# Reading Substitutions in an Antibody Against a DUF3617 Protein

The target is a DUF3617 domain-containing protein from Vibrionaceae.

Target sequence: MKRKLLGLLMFSFPCLALSSGGYEVSVMVKDAEKELIFPSLEMPFFGQTVISHAGDCAYSGKLTQESETTIRLEGKMSCHYKEGDSFMDMPALSLDGSGQVASIELGDGDAHMWKYNVEVKPIN

Starting antibody Fv, with heavy (HC) and light (LC) chains each numbered sequentially: VH: EVQLVESGAEVKKPGSSVKVSCKASGDISSNDAISWVRQAPGQGLEWMGGIIPFFELINYAQKFQGRVTITADESTSTAYMELSSLRSEDTAVYYCARGDPDGDSGSFTFTGFVVWGQGTTVTVSS VL: QSALTQPASVSGSLGQSVTISCTGSSSDVGENSVVSWYQQHPGKAPNLMIYDDNRPSGVSNRFSGSKSGNTASLTISGLQAEDEADYYCSSSLKYKNVVFGGGTKLTVL

Predicted complex (target, then binder):
Amino acid sequence: MKRKLLGLLMFSFPCLALSSGGYEVSVMVKDAEKELIFPSLEMPFFGQTVISHAGDCAYSGKLTQESETTIRLEGKMSCHYKEGDSFMDMPALSLDGSGQVASIELGDGDAHMWKYNVEVKPIN
Amino acid sequence: EVQLVESGAEVKKPGSSVKVSCKASGDISSNDAISWVRQAPGQGLEWMGGIIPFFELINYAQKFQGRVTITADESTSTAYMELSSLRSEDTAVYYCARGDPDGDSGSFTFTGFVVWGQGTTVTVSS
Amino acid sequence: QSALTQPASVSGSLGQSVTISCTGSSSDVGENSVVSWYQQHPGKAPNLMIYDDNRPSGVSNRFSGSKSGNTASLTISGLQAEDEADYYCSSSLKYKNVVFGGGTKLTVL
Repeated sequence: MKRKLLGLLMFSFPCLALSSGGYEVSVMVKDAEKELIFPSLEMPFFGQTVISHAGDCAYSGKLTQESETTIRLEGKMSCHYKEGDSFMDMPALSLDGSGQVASIELGDGDAHMWKYNVEVKPIN
Repeated sequence: EVQLVESGAEVKKPGSSVKVSCKASGDISSNDAISWVRQAPGQGLEWMGGIIPFFELINYAQKFQGRVTITADESTSTAYMELSSLRSEDTAVYYCARGDPDGDSGSFTFTGFVVWGQGTTVTVSS
Repeated sequence: QSALTQPASVSGSLGQSVTISCTGSSSDVGENSVVSWYQQHPGKAPNLMIYDDNRPSGVSNRFSGSKSGNTASLTISGLQAEDEADYYCSSSLKYKNVVFGGGTKLTVL
């Protein structure tokens, strides 16, 4: 008595899944002549705040899932300069979950430029 | 031609929050920085923070960091400032202000405030 | 307190010139900062008079601004009665904090 082989393909829809090991986030901020390169932030879990330090500044980043294929980075930067403290909420970025570089630039030339550059890479 | 119109006066109790709106009229550039400046009775001007709405880039003055929330809604051309944990010393006129996007004061900067709202009086009393 | 120091009051007679000073720390009033001046009449919003050494359109040429060392100055020539007001300096780095001076009351005698 032969059992009919039901090929049970358990398809959940092919999920273009975000990285299960989290993301490595590289951040650079340029403010006029100052360029701050933050040590990479390892963000293994969505919703977790991770902090990195460069010069007089701390960058605090949080990743959340925005869609099945996109992630949202929310950053905050606090700086303790000789001339006074600065507290900044960075532009929120929607990024491809497979990895992406994004850059925002404000200014009228290199001497007056403000730049926020982010690269996200899946861990694994 | 660009005007900033603020919400009406408010009376609040200590420990509560207040949210003031600032609507820009005319053809709004969401690139323009909007600042919040307050003035207590008989006192000077005090910058609280500002926002560049297109990018949602927000700067806070140290004194107000953690108590102030600054946001914008580009679809309604409106910026908002919310001040929490109110005290009697928060009694003040709250202004929104911006630079001239076509002038030397420039857009994307928190300086050279050429356009001011009419001011919103917030009174904090028990 | 304010990081920018202004005299609490100044006075001058009609037709005279006065100068209002705004002195910062070594980092507040320098090449990379923009210093602006605002006039405020009682019950009114502030009005921009000068940013750095530039005068906005519609502001009288009796108003001028200058900066030397750690001091910015607002000069008002040919004093008129309507110049009686409070005057504030401010300093900012373009994409960063703004600070205001404590204000100067100008009395026209």

Every structure and binding outcome here is computed, and none is measured.

## Step 1: HC F55Y and HC L57I

In CDR-H2, HC F55 rests against target P91, I104 and L106, and HC L57 against target M88, P91 and W114. Consider HC F55Y with HC L57I. Does the pair raise, lower, or preserve binding?

Prediction: Lowers it, so the starting design stays. HC Y55 loses P91, although HC I57 adds target L106 and LC Y95 gains a hydrogen bond to target D31. Isoleucine branches nearer the backbone than leucine and may fit this nonpolar patch less comfortably, but either substitution could be responsible.

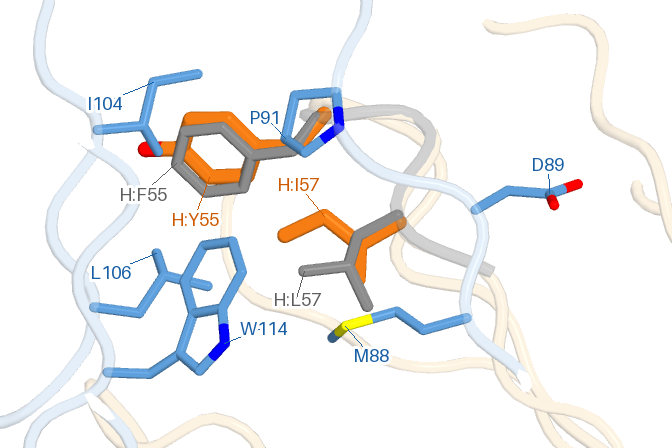
HC F55Y and HC L57I near target M88, P91, I104, L106 and W114, with old side chains gray, new ones orange and target residues blue. Throughout, dashed lines are the polar contacts of just the one model drawn; the text goes by what most predictions agree on, which may be fewer bonds.

## Step 2: HC F55Y and HC L57V

HC F55 again starts on target P91, I104 and L106, and HC L57 on M88, P91 and W114. What do HC F55Y and HC L57V do to affinity?

Prediction: They lower it, and neither is kept. The pose shifts, HC Y55 loses P91, and LC Y95 meets target Y81. HC V57 retains leucine's partners, but its shorter side chain may fill the space less well.

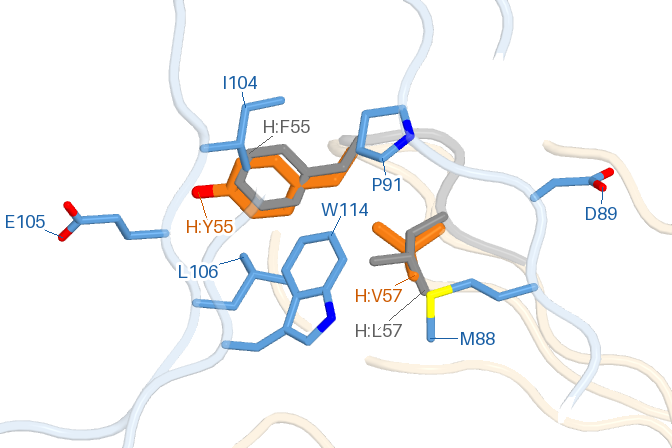
HC F55Y and HC L57V beside target M88, P91, I104, L106 and W114.

## Step 3: HC F55Y and LC K94Q

HC F55 contacts target P91, I104 and L106, while LC K94 in CDR-L3 only grazes target H112. Would HC F55Y with LC K94Q help or hurt the interaction?

Prediction: Help, making this the best design so far. In a shifted pose, HC Y55 keeps all of phenylalanine's partners, LC Q94 brushes target D31, and LC K96 meets target M88. Tyrosine is evidently tolerated beside HC L57, which casts suspicion on the earlier replacements of that leucine. The gain cannot be assigned to either substitution alone.

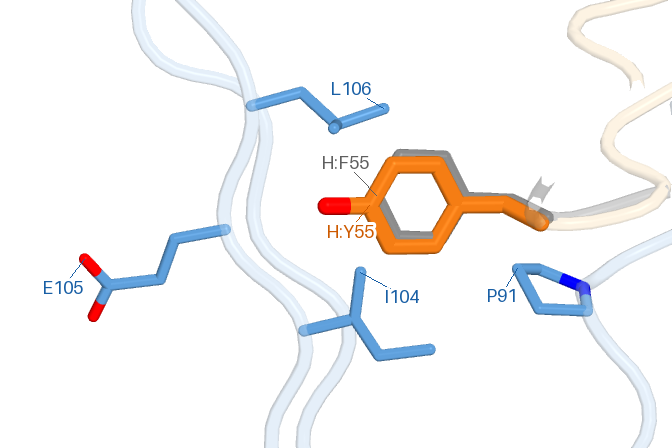
HC F55Y beside target P91, I104, E105 and L106.

## Step 4: LC Y95I and LC K96F

In CDR-L3, LC Y95 now skims target H112, and LC K96 lies against target M88. Consider LC Y95I with LC K96F. Is binding raised, lowered, or preserved?

Prediction: Roughly preserved, and the pair is not adopted. LC I95 contacts target L106 and W114 and makes a backbone hydrogen bond to D31, while LC F96 stays on M88. However, framework residue HC Y60 loses its packing against target F87 and D89 and its hydrogen bond to D89. Gains and losses may cancel.

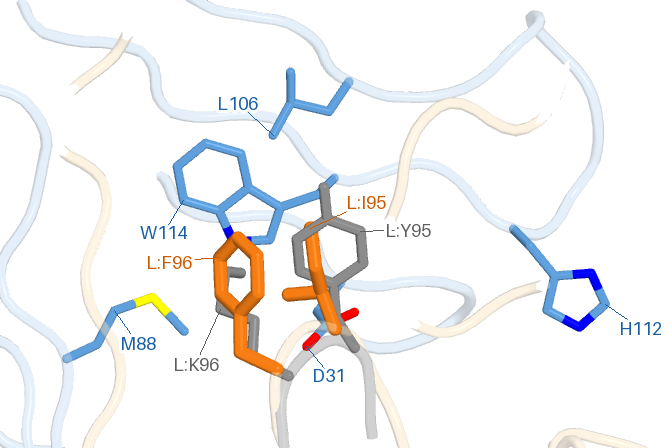
LC Y95I and LC K96F with target D31, M88, L106, H112 and W114.

## Step 5: HC S107N and LC K96F

HC S107 in CDR-H3 has no consistent partner, and LC K96 touches target M88. What do HC S107N and LC K96F do to affinity?

Prediction: They lower it, and both are dropped. HC N107 reaches target G107, but LC F96 makes no lasting contact. HC Y60 suffers the same losses as in step 4, suggesting that the shared LC K96F disturbs that part of the interface, here with less compensation.

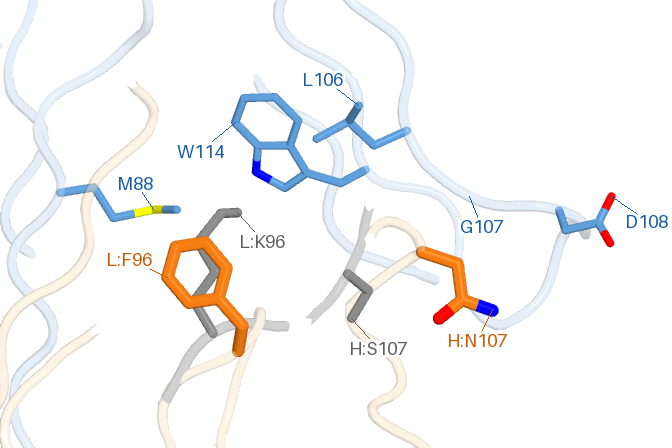
HC S107N and LC K96F with target M88, L106, G107, D108 and W114.

## Step 6: HC L57A and LC Y95S

HC L57 sits among target M88, P91 and W114, while LC Y95 just reaches target H112. Would HC L57A with LC Y95S help or hurt?

Prediction: Hurt, so the step 3 design stands. HC A57 retains only P91, and LC S95 grazes target Y81 and S86. Elsewhere, HC E56 forms a salt bridge with target R72, HC Q62 bonds to the target D85 backbone, and HC F108 meets M88. These apparently cannot offset the lost bulk, most plausibly at HC position 57, where alanine is too small to span the patch.

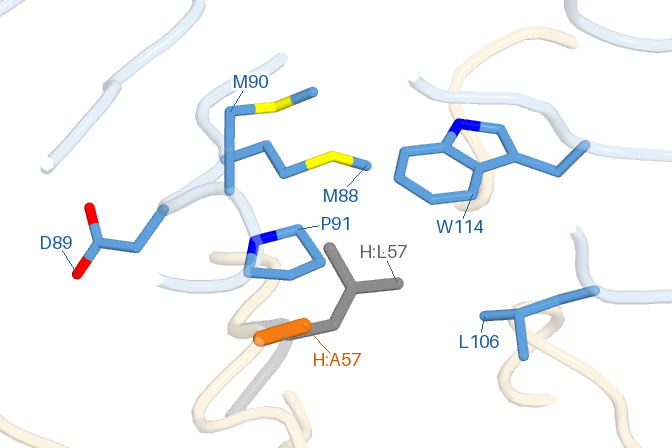
HC L57A near target M88, M90, P91, L106 and W114.

## Step 7: HC I58E and LC Y95S

HC I58 in CDR-H2 pairs backbone to backbone with target D89 and also rests against it. LC Y95 lightly touches target H112. Consider HC I58E with LC Y95S. Does the pair raise, lower, or preserve binding?

Prediction: Lowers it sharply, and neither is kept. No reliable bound arrangement emerges, so there are no contacts to interpret. Glutamate beside D89 would bring like charges together, a plausible cause given that LC Y95S accompanies a smaller predicted loss in step 6.

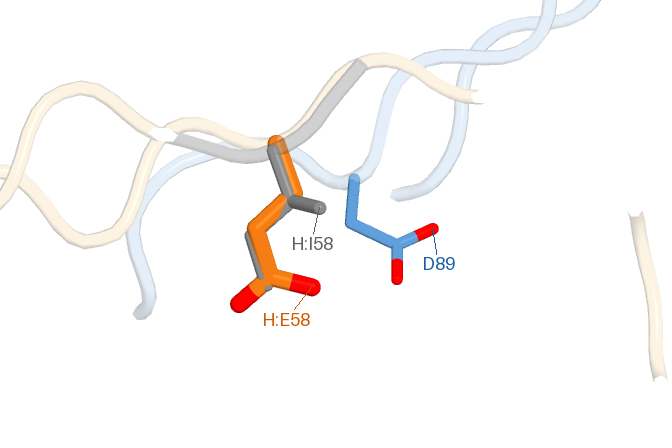
HC I58E next to target D89.

## Step 8: HC L57Y

HC L57 still contacts target M88, P91 and W114. What does HC L57Y do to the binder's affinity?

Prediction: Raises it, giving a new best design so far. HC Y57 keeps those partners, adds target M90 and L106, and hydrogen-bonds to W114. HC E56 gains a salt bridge with target R72 and HC Q62 a bond to the target D85 backbone, while LC K96 leaves M88. This lone substitution earns the credit, probably because its ring covers more nonpolar surface while offering a polar tip.

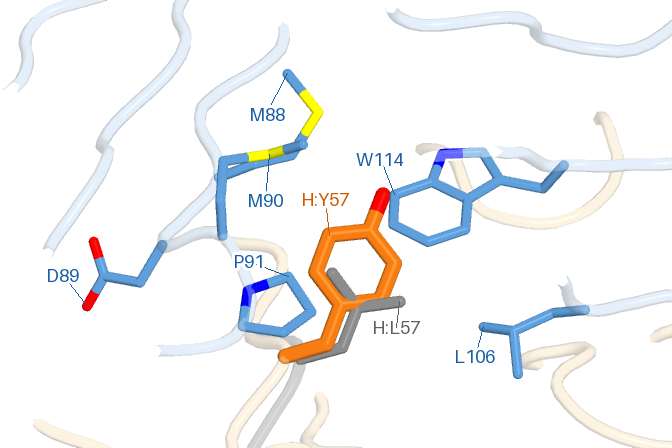
HC L57Y among target M88, M90, P91, L106 and W114.

## Step 9: HC S105N

HC S105 in CDR-H3 makes only glancing contact with target G107. Would HC S105N help or hurt the interaction?

Prediction: Neither, really, so serine stays. HC N105 settles against target D108, but exchanging small polar side chains beside this target loop seems to add little.

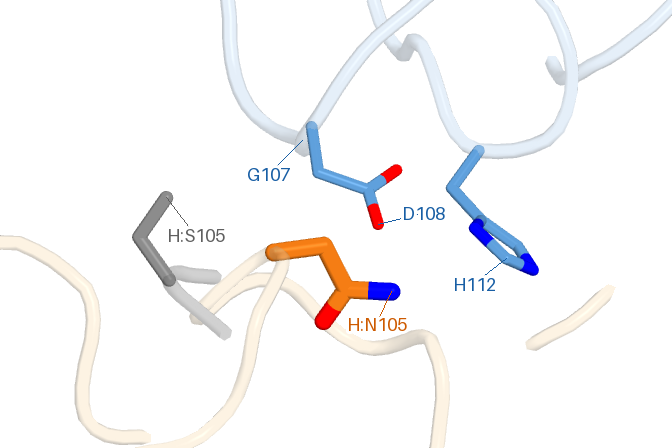
HC S105N near target G107, D108 and H112.

## Step 10: HC I52F and LC Q94T

HC I52 in CDR-H2 scarcely reaches target L106. LC Q94 now lies against target H112 and hydrogen-bonds to it. Consider HC I52F with LC Q94T. Is binding raised, lowered, or preserved?

Prediction: Raised, and both join the best design so far. HC F52 packs against L106, while LC T94 only brushes H112. The pose shifts: HC N31 bonds to the target G107 backbone, HC F108 meets target W114, and LC L93 meets H112. The HC E56 salt bridge disappears, as does the bond from LC N97 to the target D85 backbone. Fuller coverage of the nonpolar patch may explain the gain, though neither substitution is tested alone.

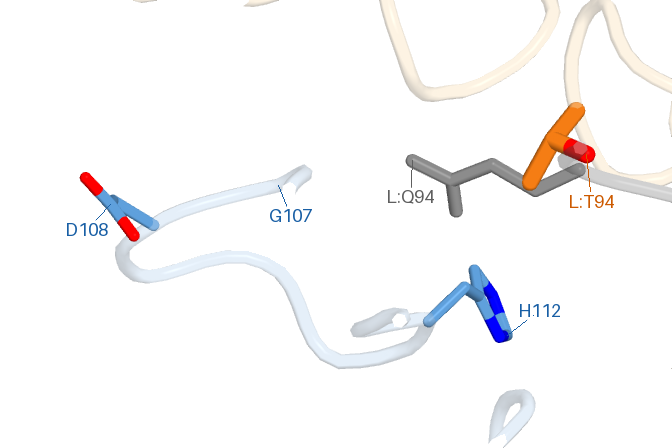
LC Q94T near target G107, D108 and H112.

## Step 11: HC Y57F and HC I58Q

HC Y57 covers target M88, M90, P91, L106 and W114, hydrogen-bonding to the last. HC I58 lies along target D89, their backbones paired. What do HC Y57F and HC I58Q do to affinity?

Prediction: They lower it greatly and are discarded. The antibody cannot be placed on the target with confidence. Removing the hydroxyl forfeits its hydrogen bond, and flexible glutamine may support backbone pairing less well than strand-favoring isoleucine.

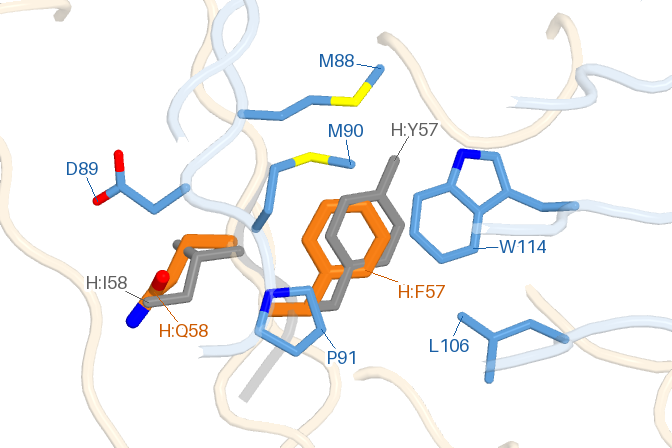
HC Y57F and HC I58Q with target M88, D89, M90, P91, L106 and W114.

## Step 12: HC T109Y and LC K96Y

HC T109 in CDR-H3 hydrogen-bonds to target D110 and touches H112. LC K96 now forms a salt bridge with target D31. Would HC T109Y with LC K96Y help or hurt?

Prediction: Hurt badly, so the step 10 design remains. No dependable pose is available to explain why. Tyrosine cannot replace lysine's charge and may crowd the space threonine occupies, but the two effects cannot be separated.

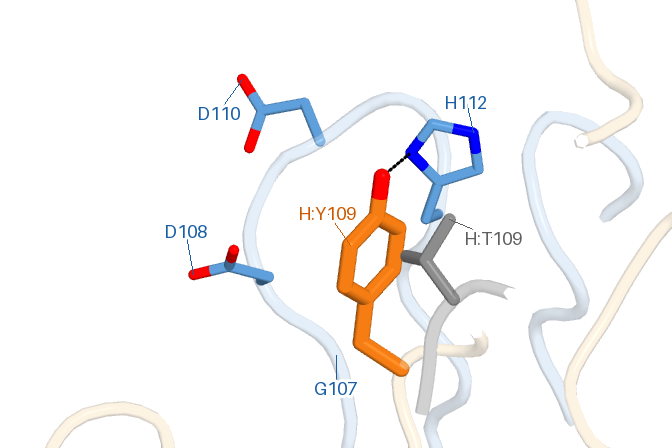
HC T109Y beside target G107, D108, D110 and H112.

## Step 13: HC Y55P and HC I58F

HC Y55 rests on target P91, I104 and L106, and HC I58 pairs with target D89. Consider HC Y55P with HC I58F. Does the pair raise, lower, or preserve binding?

Prediction: Lowers it steeply, and neither is carried forward. The bound arrangement is uncertain. Proline removes an aromatic ring and may distort CDR-H2, while phenylalanine may be too bulky beside D89.

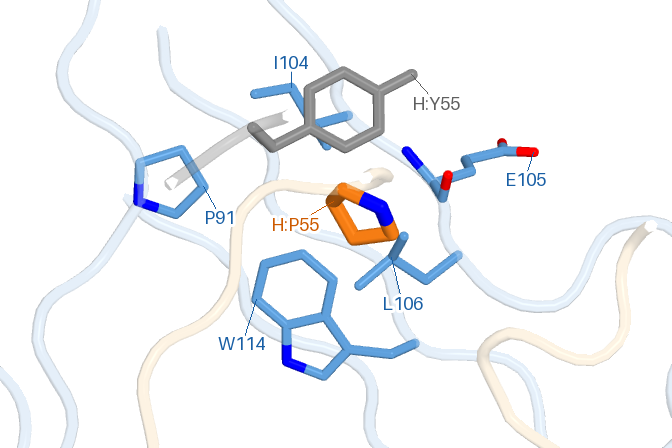
HC Y55P, laid onto the earlier design's pose, with target P91, I104, L106 and W114.

## Step 14: HC Y57F

HC Y57 spans target M88, M90, P91, L106 and W114 and hydrogen-bonds to W114. What does HC Y57F alone do to affinity?

Prediction: Lowers it, so tyrosine stays. HC F57 keeps the packing but loses the hydrogen bond, suggesting that the hydroxyl matters. HC G106 gains a backbone pairing with target G107, while HC N31 loses its bond there and LC L93 leaves target H112. The predicted drop is smaller than in step 11, implicating HC I58Q in that larger loss.

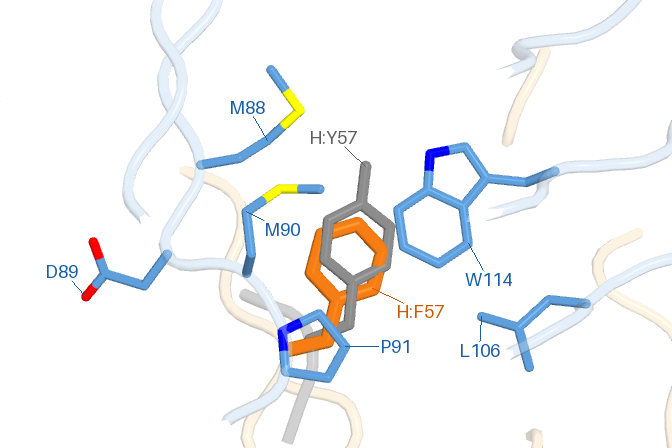
HC Y57F among target M88, M90, P91, L106 and W114.

## The resulting design

The overall best is the step 10 design, carrying HC I52F, HC F55Y, HC L57Y and LC K94T (by way of glutamine). It is predicted to bind far better than the start, with a confidently modelled interface.

Final sequence: VH: EVQLVESGAEVKKPGSSVKVSCKASGDISSNDAISWVRQAPGQGLEWMGGIFPFYEYINYAQKFQGRVTITADESTSTAYMELSSLRSEDTAVYYCARGDPDGDSGSFTFTGFVVWGQGTTVTVSS VL: QSALTQPASVSGSLGQSVTISCTGSSSDVGENSVVSWYQQHPGKAPNLMIYDDNRPSGVSNRFSGSKSGNTASLTISGLQAEDEADYYCSSSLTYKNVVFGGGTKLTVL

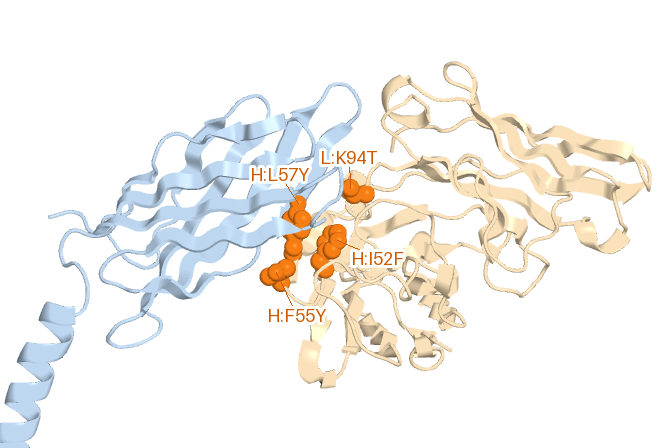
The whole final complex, with the target pale blue, the binder pale orange and side chains that differ from the start as orange spheres.

## What this target wants

The predictions favor an aromatic CDR-H2 over the nonpolar patch of target M88, M90, P91, I104, L106 and W114. The clearest evidence is for HC Y57, which supplies both a ring and a hydrogen bond. HC F52, HC Y55 and LC T94 are supported only through paired substitutions.

They also favor keeping HC I58 and HC Y60, whose backbones pair with the target strand at D89 and F87, with HC Q62 and HC Q65 alongside. HC F108 adds aromatic packing, and LC L93 rests on target H112. The modelled polar contacts suit an amide at HC 31 for the target G107 backbone, a small hydroxyl side chain at HC 109 for target D110, and a positive charge at LC 96 for target D31.

The predictions disfavor removing the HC Y57 hydroxyl. On evidence from pairs, they also discourage small or beta-branched residues at HC 57, replacing HC I58, proline at HC 55 and tyrosine at HC 109. No variant with an aromatic residue at LC 96 improves predicted binding.